# Mutating a helical minibinder against a NifU C-terminal domain-containing protein

Target: MIPLHPQPVPGHSDRLRWIVPPDALPCAGPLAGVPGPLAALLDDGTLAKVTAEPGAVVTSLGAGRTWTGAGARVRTALHAALEDPDGWTPAPDADGDGGDALLRAAVTELLTGPVGGVARSHGGGIELVGVHDGVVTVRLHGACHGCPAAWFTLHRRLEAQLRRTCPQLREIRAAGAA

Starting binder: LLRRLRRELARLTRRLEELPREFHSLPRGSRANRRVLREFYRVEQRMFETADRIHVAEKAEAARRARRNQ

A model of the two together, with the target as the first chain:
Amino acid sequence: MIPLHPQPVPGHSDRLRWIVPPDALPCAGPLAGVPGPLAALLDDGTLAKVTAEPGAVVTSLGAGRTWTGAGARVRTALHAALEDPDGWTPAPDADGDGGDALLRAAVTELLTGPVGGVARSHGGGIELVGVHDGVVTVRLHGACHGCPAAWFTLHRRLEAQLRRTCPQLREIRAAGAA
Amino acid sequence: LLRRLRRELARLTRRLEELPREFHSLPRGSRANRRVLREFYRVEQRMFETADRIHVAEKAEAARRARRNQ
Repeated sequence: MIPLHPQPVPGHSDRLRWIVPPDALPCAGPLAGVPGPLAALLDDGTLAKVTAEPGAVVTSLGAGRTWTGAGARVRTALHAALEDPDGWTPAPDADGDGGDALLRAAVTELLTGPVGGVARSHGGGIELVGVHDGVVTVRLHGACHGCPAAWFTLHRRLEAQLRRTCPQLREIRAAGAA
Repeated sequence: LLRRLRRELARLTRRLEELPREFHSLPRGSRANRRVLREFYRVEQRMFETADRIHVAEKAEAARRARRNQ
């Protein structure tokens, strides 16, 4: 079993951020569903909340629970959940729905087309992880992964095109970036 | 007390970042690899305990602050 390392969340002693491989999650942001082993802990009140971040899963303890009592069970359930990528279901974007939906559509078009083509010409690729509150998160893979020059080029192209049509754009991030 | 617990939590967190790298640097299934994994889970348990102690201490501090503001 590969160790997942938990990190404390500053100011929130009832939360742990579990660092996961960069490709482990199919989505980021609010979740409508999680795989069965993790869902069981939500159902029995062990966890109050599970959210996805680029490269991490954040778990919040249920009322009256402790990490000493629950931590190992949460780790075990998370390991099992990460083996089921299809069980992670993004939640609808209820608060910024019009702006984020438009932004998501625009990014998808660019990554399918011209910006995706630039990434492929470098021997790699770029995919959309999610759009939340005007923040676009993407993941680089292949030769583009871990390459600052590739990231700078792709970021600049995405931003230039998105700013033209989506003034609500706040930021473009790479998942798993240091 | 709370400052000391937060320093301990930070120390444990750094060990939990380091130990997976040691684990992956060793032959899978070797005695050394298994020893590193056992140490990881020992440190993880200590981190869980420390996080819980921080939570209790934070609640106590908040209760004291509320009484002072009455």

The target is the NIF system FeS cluster assembly NifU C-terminal domain-containing protein from Actinomycetes, and the binder is a two-helix design of 70 residues. The site begins with the target's proline-rich N-terminus, a loop from M1 to L4 that runs into a strand from H5 to P8. Nearby lie strand residues L16 and W18, loop residues S13 and T66, and a helix presenting W67, T68, G71, A72 and R75. The binder's first helix follows the N-terminal stretch, while its second reaches across to the target's helix.

Every structure and binding outcome here comes from computation, with nothing measured. Each trial is compared with the parent, the best design up to that point.

## Trial 1: L9I and P20Q

Both mutations fall in the binder's first helix, where L9 rests on target P8 and P20 grazes target H5. The variant ranks level with the parent, which stays. I9 keeps the P8 contact and Q20 hydrogen-bonds to the backbone of target P3, but packing is lost at binder H24, F40 and M47, perhaps cancelling any gain.

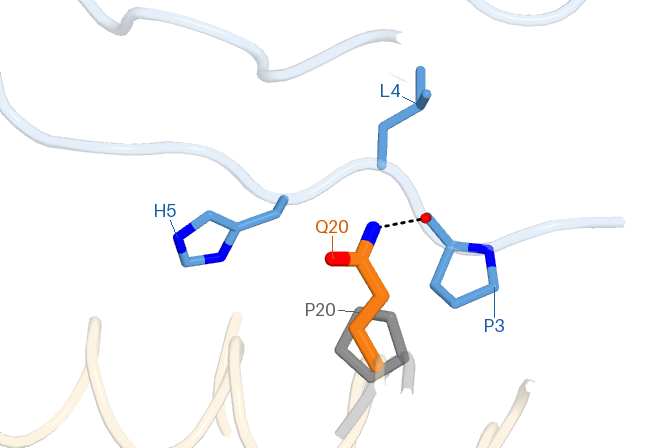
P20Q by target P3, L4 and H5, with the old binder overlaid on the new pose; the old side chain is gray, the new one orange and target residues blue. Here and below, any dashes link polar atoms that lie close in one sampled model; the description keeps to bonds found in a majority of the models.

## Trial 2: P20L

Binder P20, with its marginal contact to target H5, now becomes leucine. Predicted binding is essentially unchanged, and the mutation is dropped. L20 packs against target P3 and H5, while contacts elsewhere are both gained and lost. Extra hydrophobic surface here seems to reshuffle the interface without improving it.

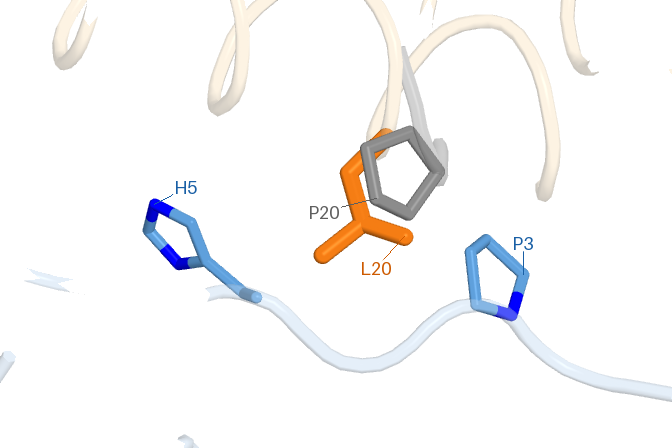
P20L with target P3 and H5.

## Trial 3: E17T and H55E

Binder E17 lies against target H5 and hydrogen-bonds to Q7; H55, in the second helix, packs on target S13 and hydrogen-bonds to it. Replacing both makes little difference in silico, so the parent stands. T17 and E55 hardly reach the target, and binder E58 also loses its bond to S13. These polar contacts probably contribute little, as is common where water competes for the same groups.

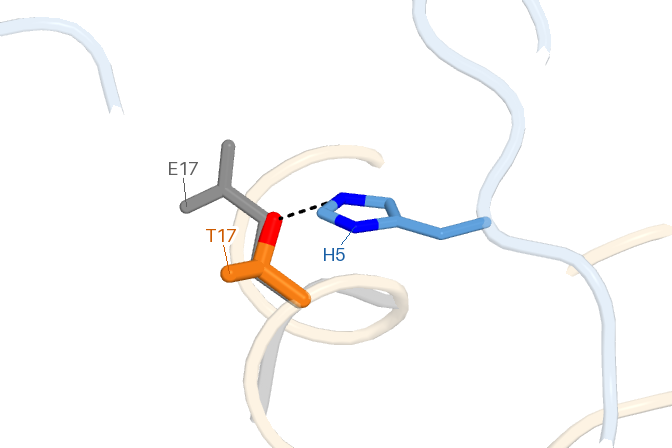
E17T near target H5, with the old binder overlaid on the new pose.

## Trial 4: M47F and H55G

Binder M47, midway along the second helix, touches target P6 and L16, and H55 has its hydrogen bond to target S13. This pair is predicted to bind more tightly and becomes the parent. F47 spans target P6, Q7, P8 and L16, whereas G55 only brushes S13 and the bond from binder E58 disappears. Aromatic rings stack well against proline, making F47 the plausible source of the gain, though neither mutation is tested alone.

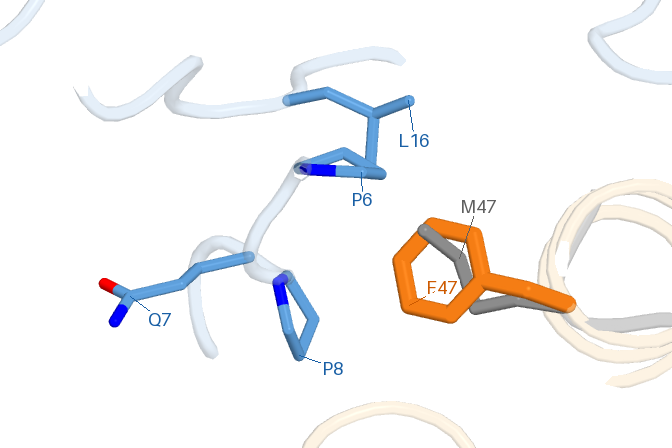
M47F with target P6, Q7, P8 and L16.

## Trial 5: L9I

Binder L9, which sits on target P8, becomes isoleucine, this time on its own. The ranking holds steady and leucine is retained. I9 only skims P8, and binder F23 loses a contact with target I2, suggesting that this edge of the interface tolerates some looseness.

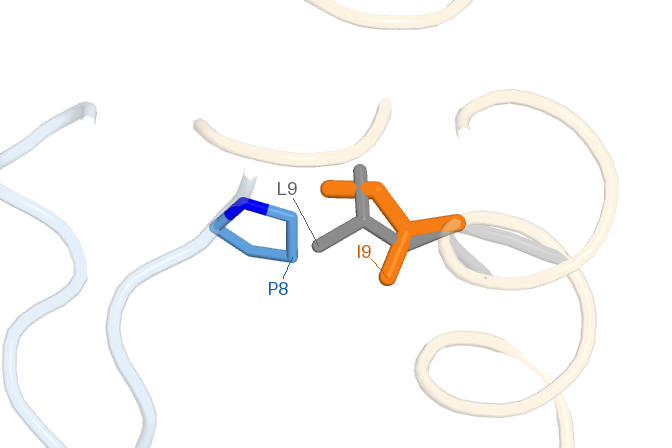
L9I beside target P8, with the old binder overlaid on the new pose.

## Trial 6: D52E and E58I

Binder D52 caps the start of the target's helix, packing against T66 and W67 and hydrogen-bonding to the W67 and T68 backbone and the T68 side chain. Binder E58 is only just in reach of target S13. The double mutant underperforms in silico and is set aside. E52 keeps the T68 bonds but loses both packing and hydrogen bonding with W67, and I58 makes no stable contact. The extra methylene may spoil the carboxylate's fit to the helix's free backbone amides, although E58I could share responsibility.

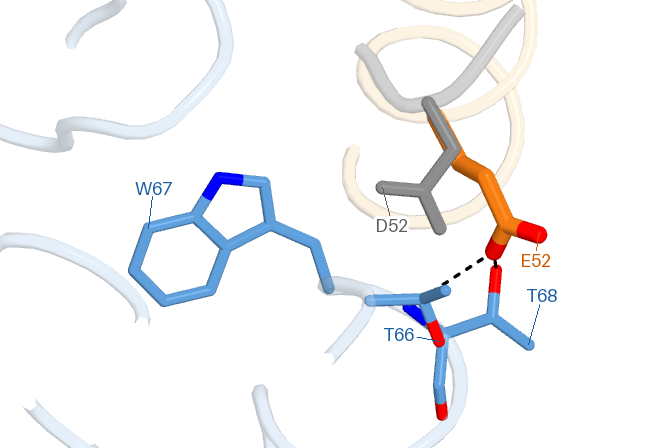
D52E with target T66, W67 and T68.

## Trial 7: F40L

Binder F40, in the second helix, packs against target P3 and H5. With leucine there the design ranks higher, and it takes over as parent. L40 has no persistent target contact; binder H24 gains packing on target P3, while F23 loses target I2. The gain belongs to this mutation, but the contacts do not readily explain it.

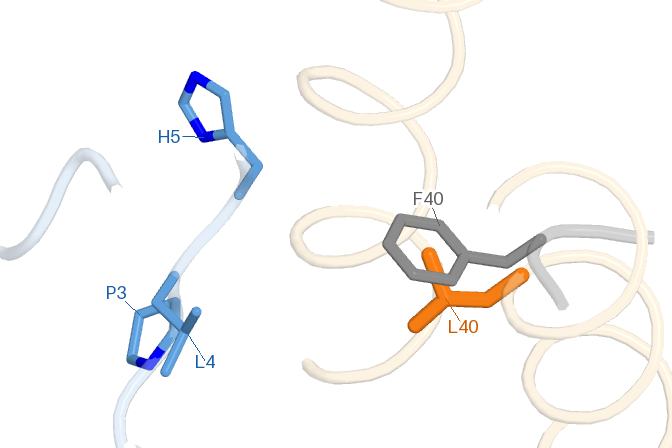
F40L near target P3, L4 and H5.

## Trial 8: P20D and A60E

In this parent, binder P20 lightly touches target L4, and A60 has no lasting contact with the target. The variant is predicted to bind more weakly, so neither mutation is kept. D20 merely grazes target P3 and H5, E60 stays clear, and binder F23 picks up target P3. A carboxylate near the interface without a bonding partner may be costly, but the effect of A60E cannot be separated out.

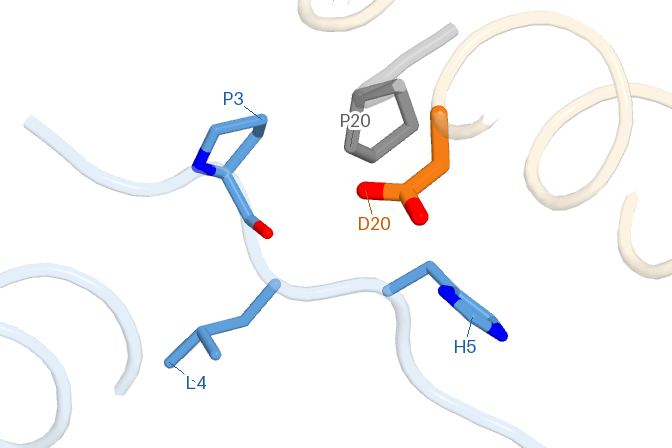
P20D near target P3, L4 and H5.

## Trial 9: E17R and F47N

Binder E17 packs on target H5, and F47 covers target P6, Q7, P8 and L16. The result ranks far lower than the parent and is discarded. R17 still lies against H5, but N47 retains only a glancing contact with P6. A small polar amide is a poor match for this largely nonpolar patch, which probably accounts for most of the fall.

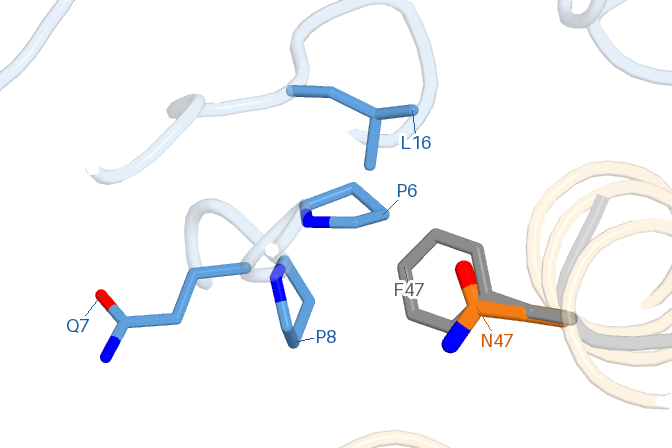
F47N with target P6, Q7, P8 and L16.

## Trial 10: L16I

The binder's own L16, in the first helix, leans on target P6. Isoleucine underperforms in silico, and leucine stays. I16 touches target H5 as well as P6, so lost contact is not the explanation. Its beta-branched shape may sit less comfortably in the helix at this position.

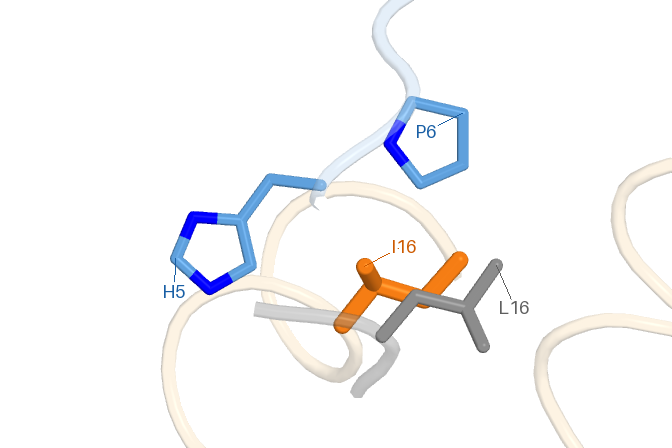
Binder L16I with target H5 and P6.

## Trial 11: E17R and E49K

These mutations reverse two binder charges, at E17 against target H5 and E49 against target T68. The design ties with the parent, which is kept. R17 and K49 pack on the same partners, though binder F47 slips off target Q7. Neither position appears to need an acid, and the tolerance of E17R here points further to F47N as the problem in trial 9.

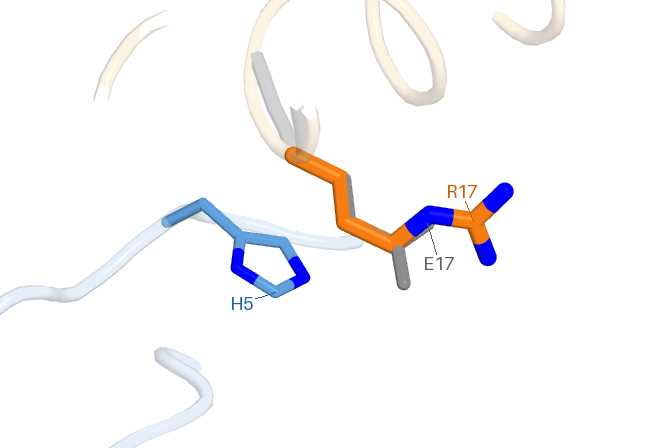
E17R with target H5.

## Trial 12: F23L and F48L

Binder F23 has no consistent target contact in this parent, whereas F48 nestles among target L16, W18, W67 and G71. Weaker binding is predicted for the pair, and it goes no further. L48 keeps W67 and G71 but no longer reaches target L16 or W18. L23 just brushes target M1, and binder H24 loses target P3. Underfilling the hydrophobic pocket at position 48 is the likelier cause, though it is not isolated.

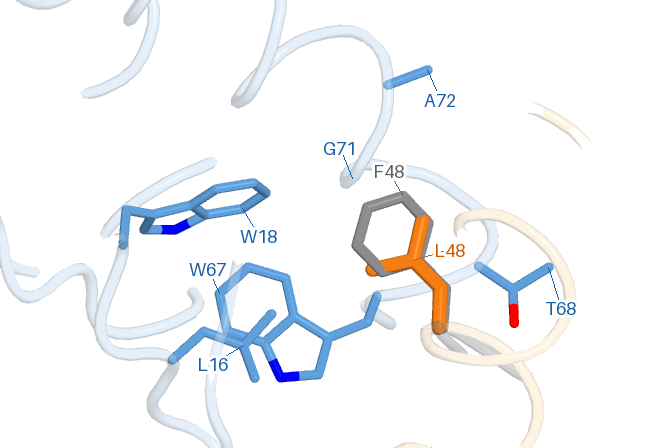
F48L with target L16, W18, W67, T68, G71 and A72.

## Trial 13: P20D and L40Y

Binder P20 is barely in contact with target L4, and L40 does not engage the target. Together the mutations outperform the parent in silico, and both are carried forward. D20 packs along target P3, L4 and H5, hydrogen-bonding to the L4 backbone and to H5. Y40 also bonds to the L4 backbone, while binder E44 loses packing on target R75 but keeps its salt bridge.

Both helices now supply polar partners for the target's exposed main chain. D20 formed no such bonds in trial 8, so Y40 may help position this segment, although that earlier variant also carried A60E and L40Y is never tested alone.

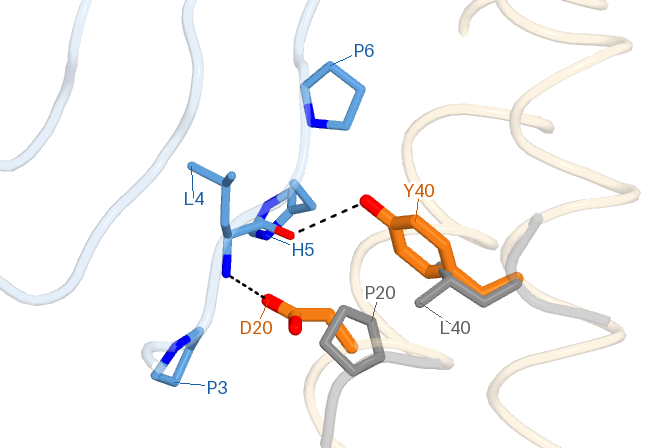
P20D and L40Y with target P3, L4, H5 and P6.

## Trial 14: A51M and R68P

Binder A51 makes faint contact with target S13 and W67, and R68, near the binder's C-terminus, has no steady partner. The ranking scarcely moves, leaving the parent in place. M51 reaches target P8, S13, L16 and W67, P68 stays off the target, and binder F47 loses target Q7. Methionine may be competing with F47 for space, or the proline may offset a gain.

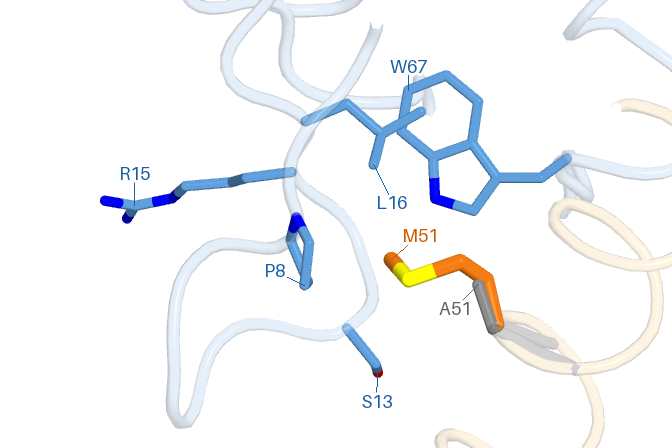
A51M with target P8, S13, R15, L16 and W67.

## Trial 15: E44N and E58Q

Two binder acids become amides: E44, salt-bridged to target R75, and E58, which skims target S13. Predicted binding is much weaker, and the parent is retained. N44 still hydrogen-bonds to R75 but cannot pair with its charge, while Q58 remains marginal. Binder D20 also loses its hold on target P3 and L4, even as binder F23 and L37 gain N-terminal contacts. Losing the salt bridge probably matters most, and may shift the whole pose.

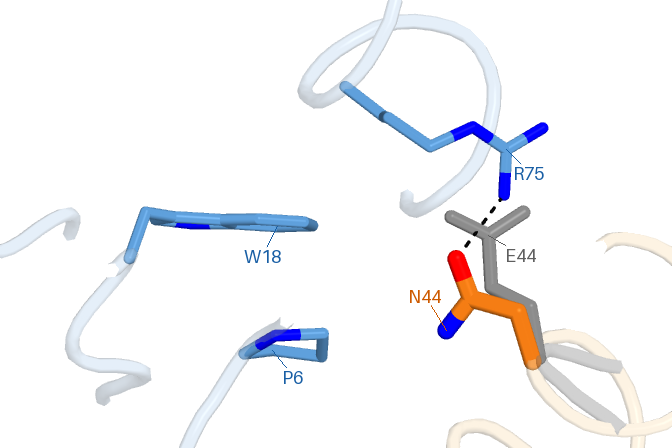
E44N with target P6, W18 and R75.

## Trial 16: E49N and E58R

Binder E49 and E58 have only slight contact with target T68 and S13, respectively. The variant ranks alongside the parent and is not adopted. N49 hydrogen-bonds to T68, and R58 packs on target G11 and bonds to its backbone. These peripheral bonds seem to add little. The tolerance at position 58 also supports D52E and E44N as the main liabilities in trials 6 and 15.

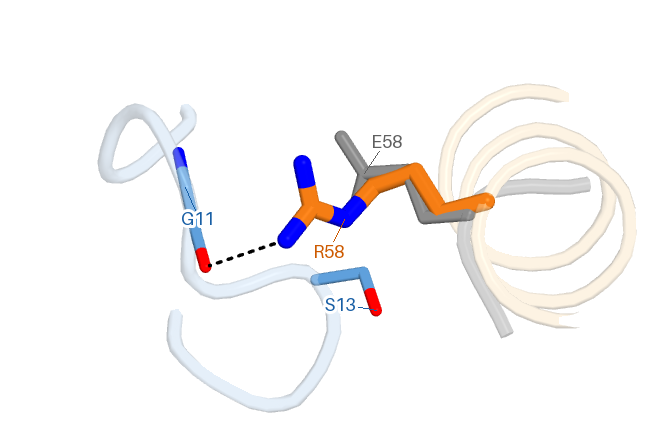
E58R with target G11 and S13.

## The final design

Final binder: LLRRLRRELARLTRRLEELDREFHSLPRGSRANRRVLREYYRVEQRFFETADRIGVAEKAEAARRARRNQ

The best design comes from trial 13 and differs from the start by P20D, F40Y (by way of leucine), M47F and H55G. It ranks far higher than the starting binder, and its interface is predicted with confidence.

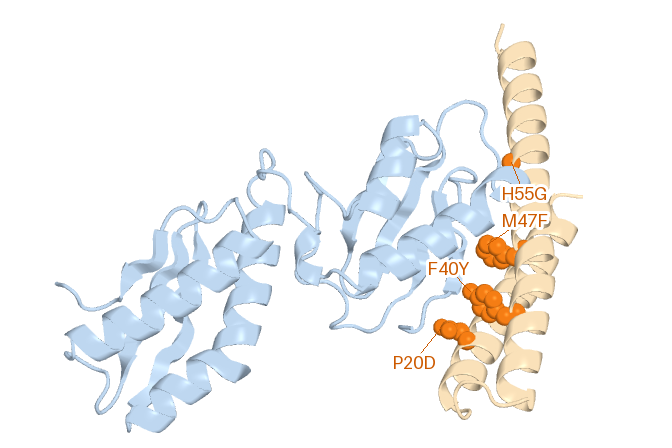
The final complex, with the target pale blue, the binder pale orange and side chains that differ from the start as orange spheres.

## What this target wants from a binder

The predictions favor an aromatic core, with binder F47 across target P6 to P8 and L16, and F48 against target L16, W18, W67 and G71. Beside it, leucine is preferred to isoleucine at binder position 16. Acids appear to anchor the target's helix: E44 pairs with target R75, and the shorter D52 caps target W67 and T68. At the target's N-terminus, the favored combination is binder D20 with Y40, both bonding to the L4 backbone.

The changes to avoid, mostly inferred from paired mutations, are a small polar residue at binder position 47, a smaller hydrophobe at 48, a neutral amide at 44 and a longer acid at 52. Binder positions 9, 17, 49, 55 and 58 look more permissive, and extra hydrogen bonds at the rim bring no clear predicted benefit.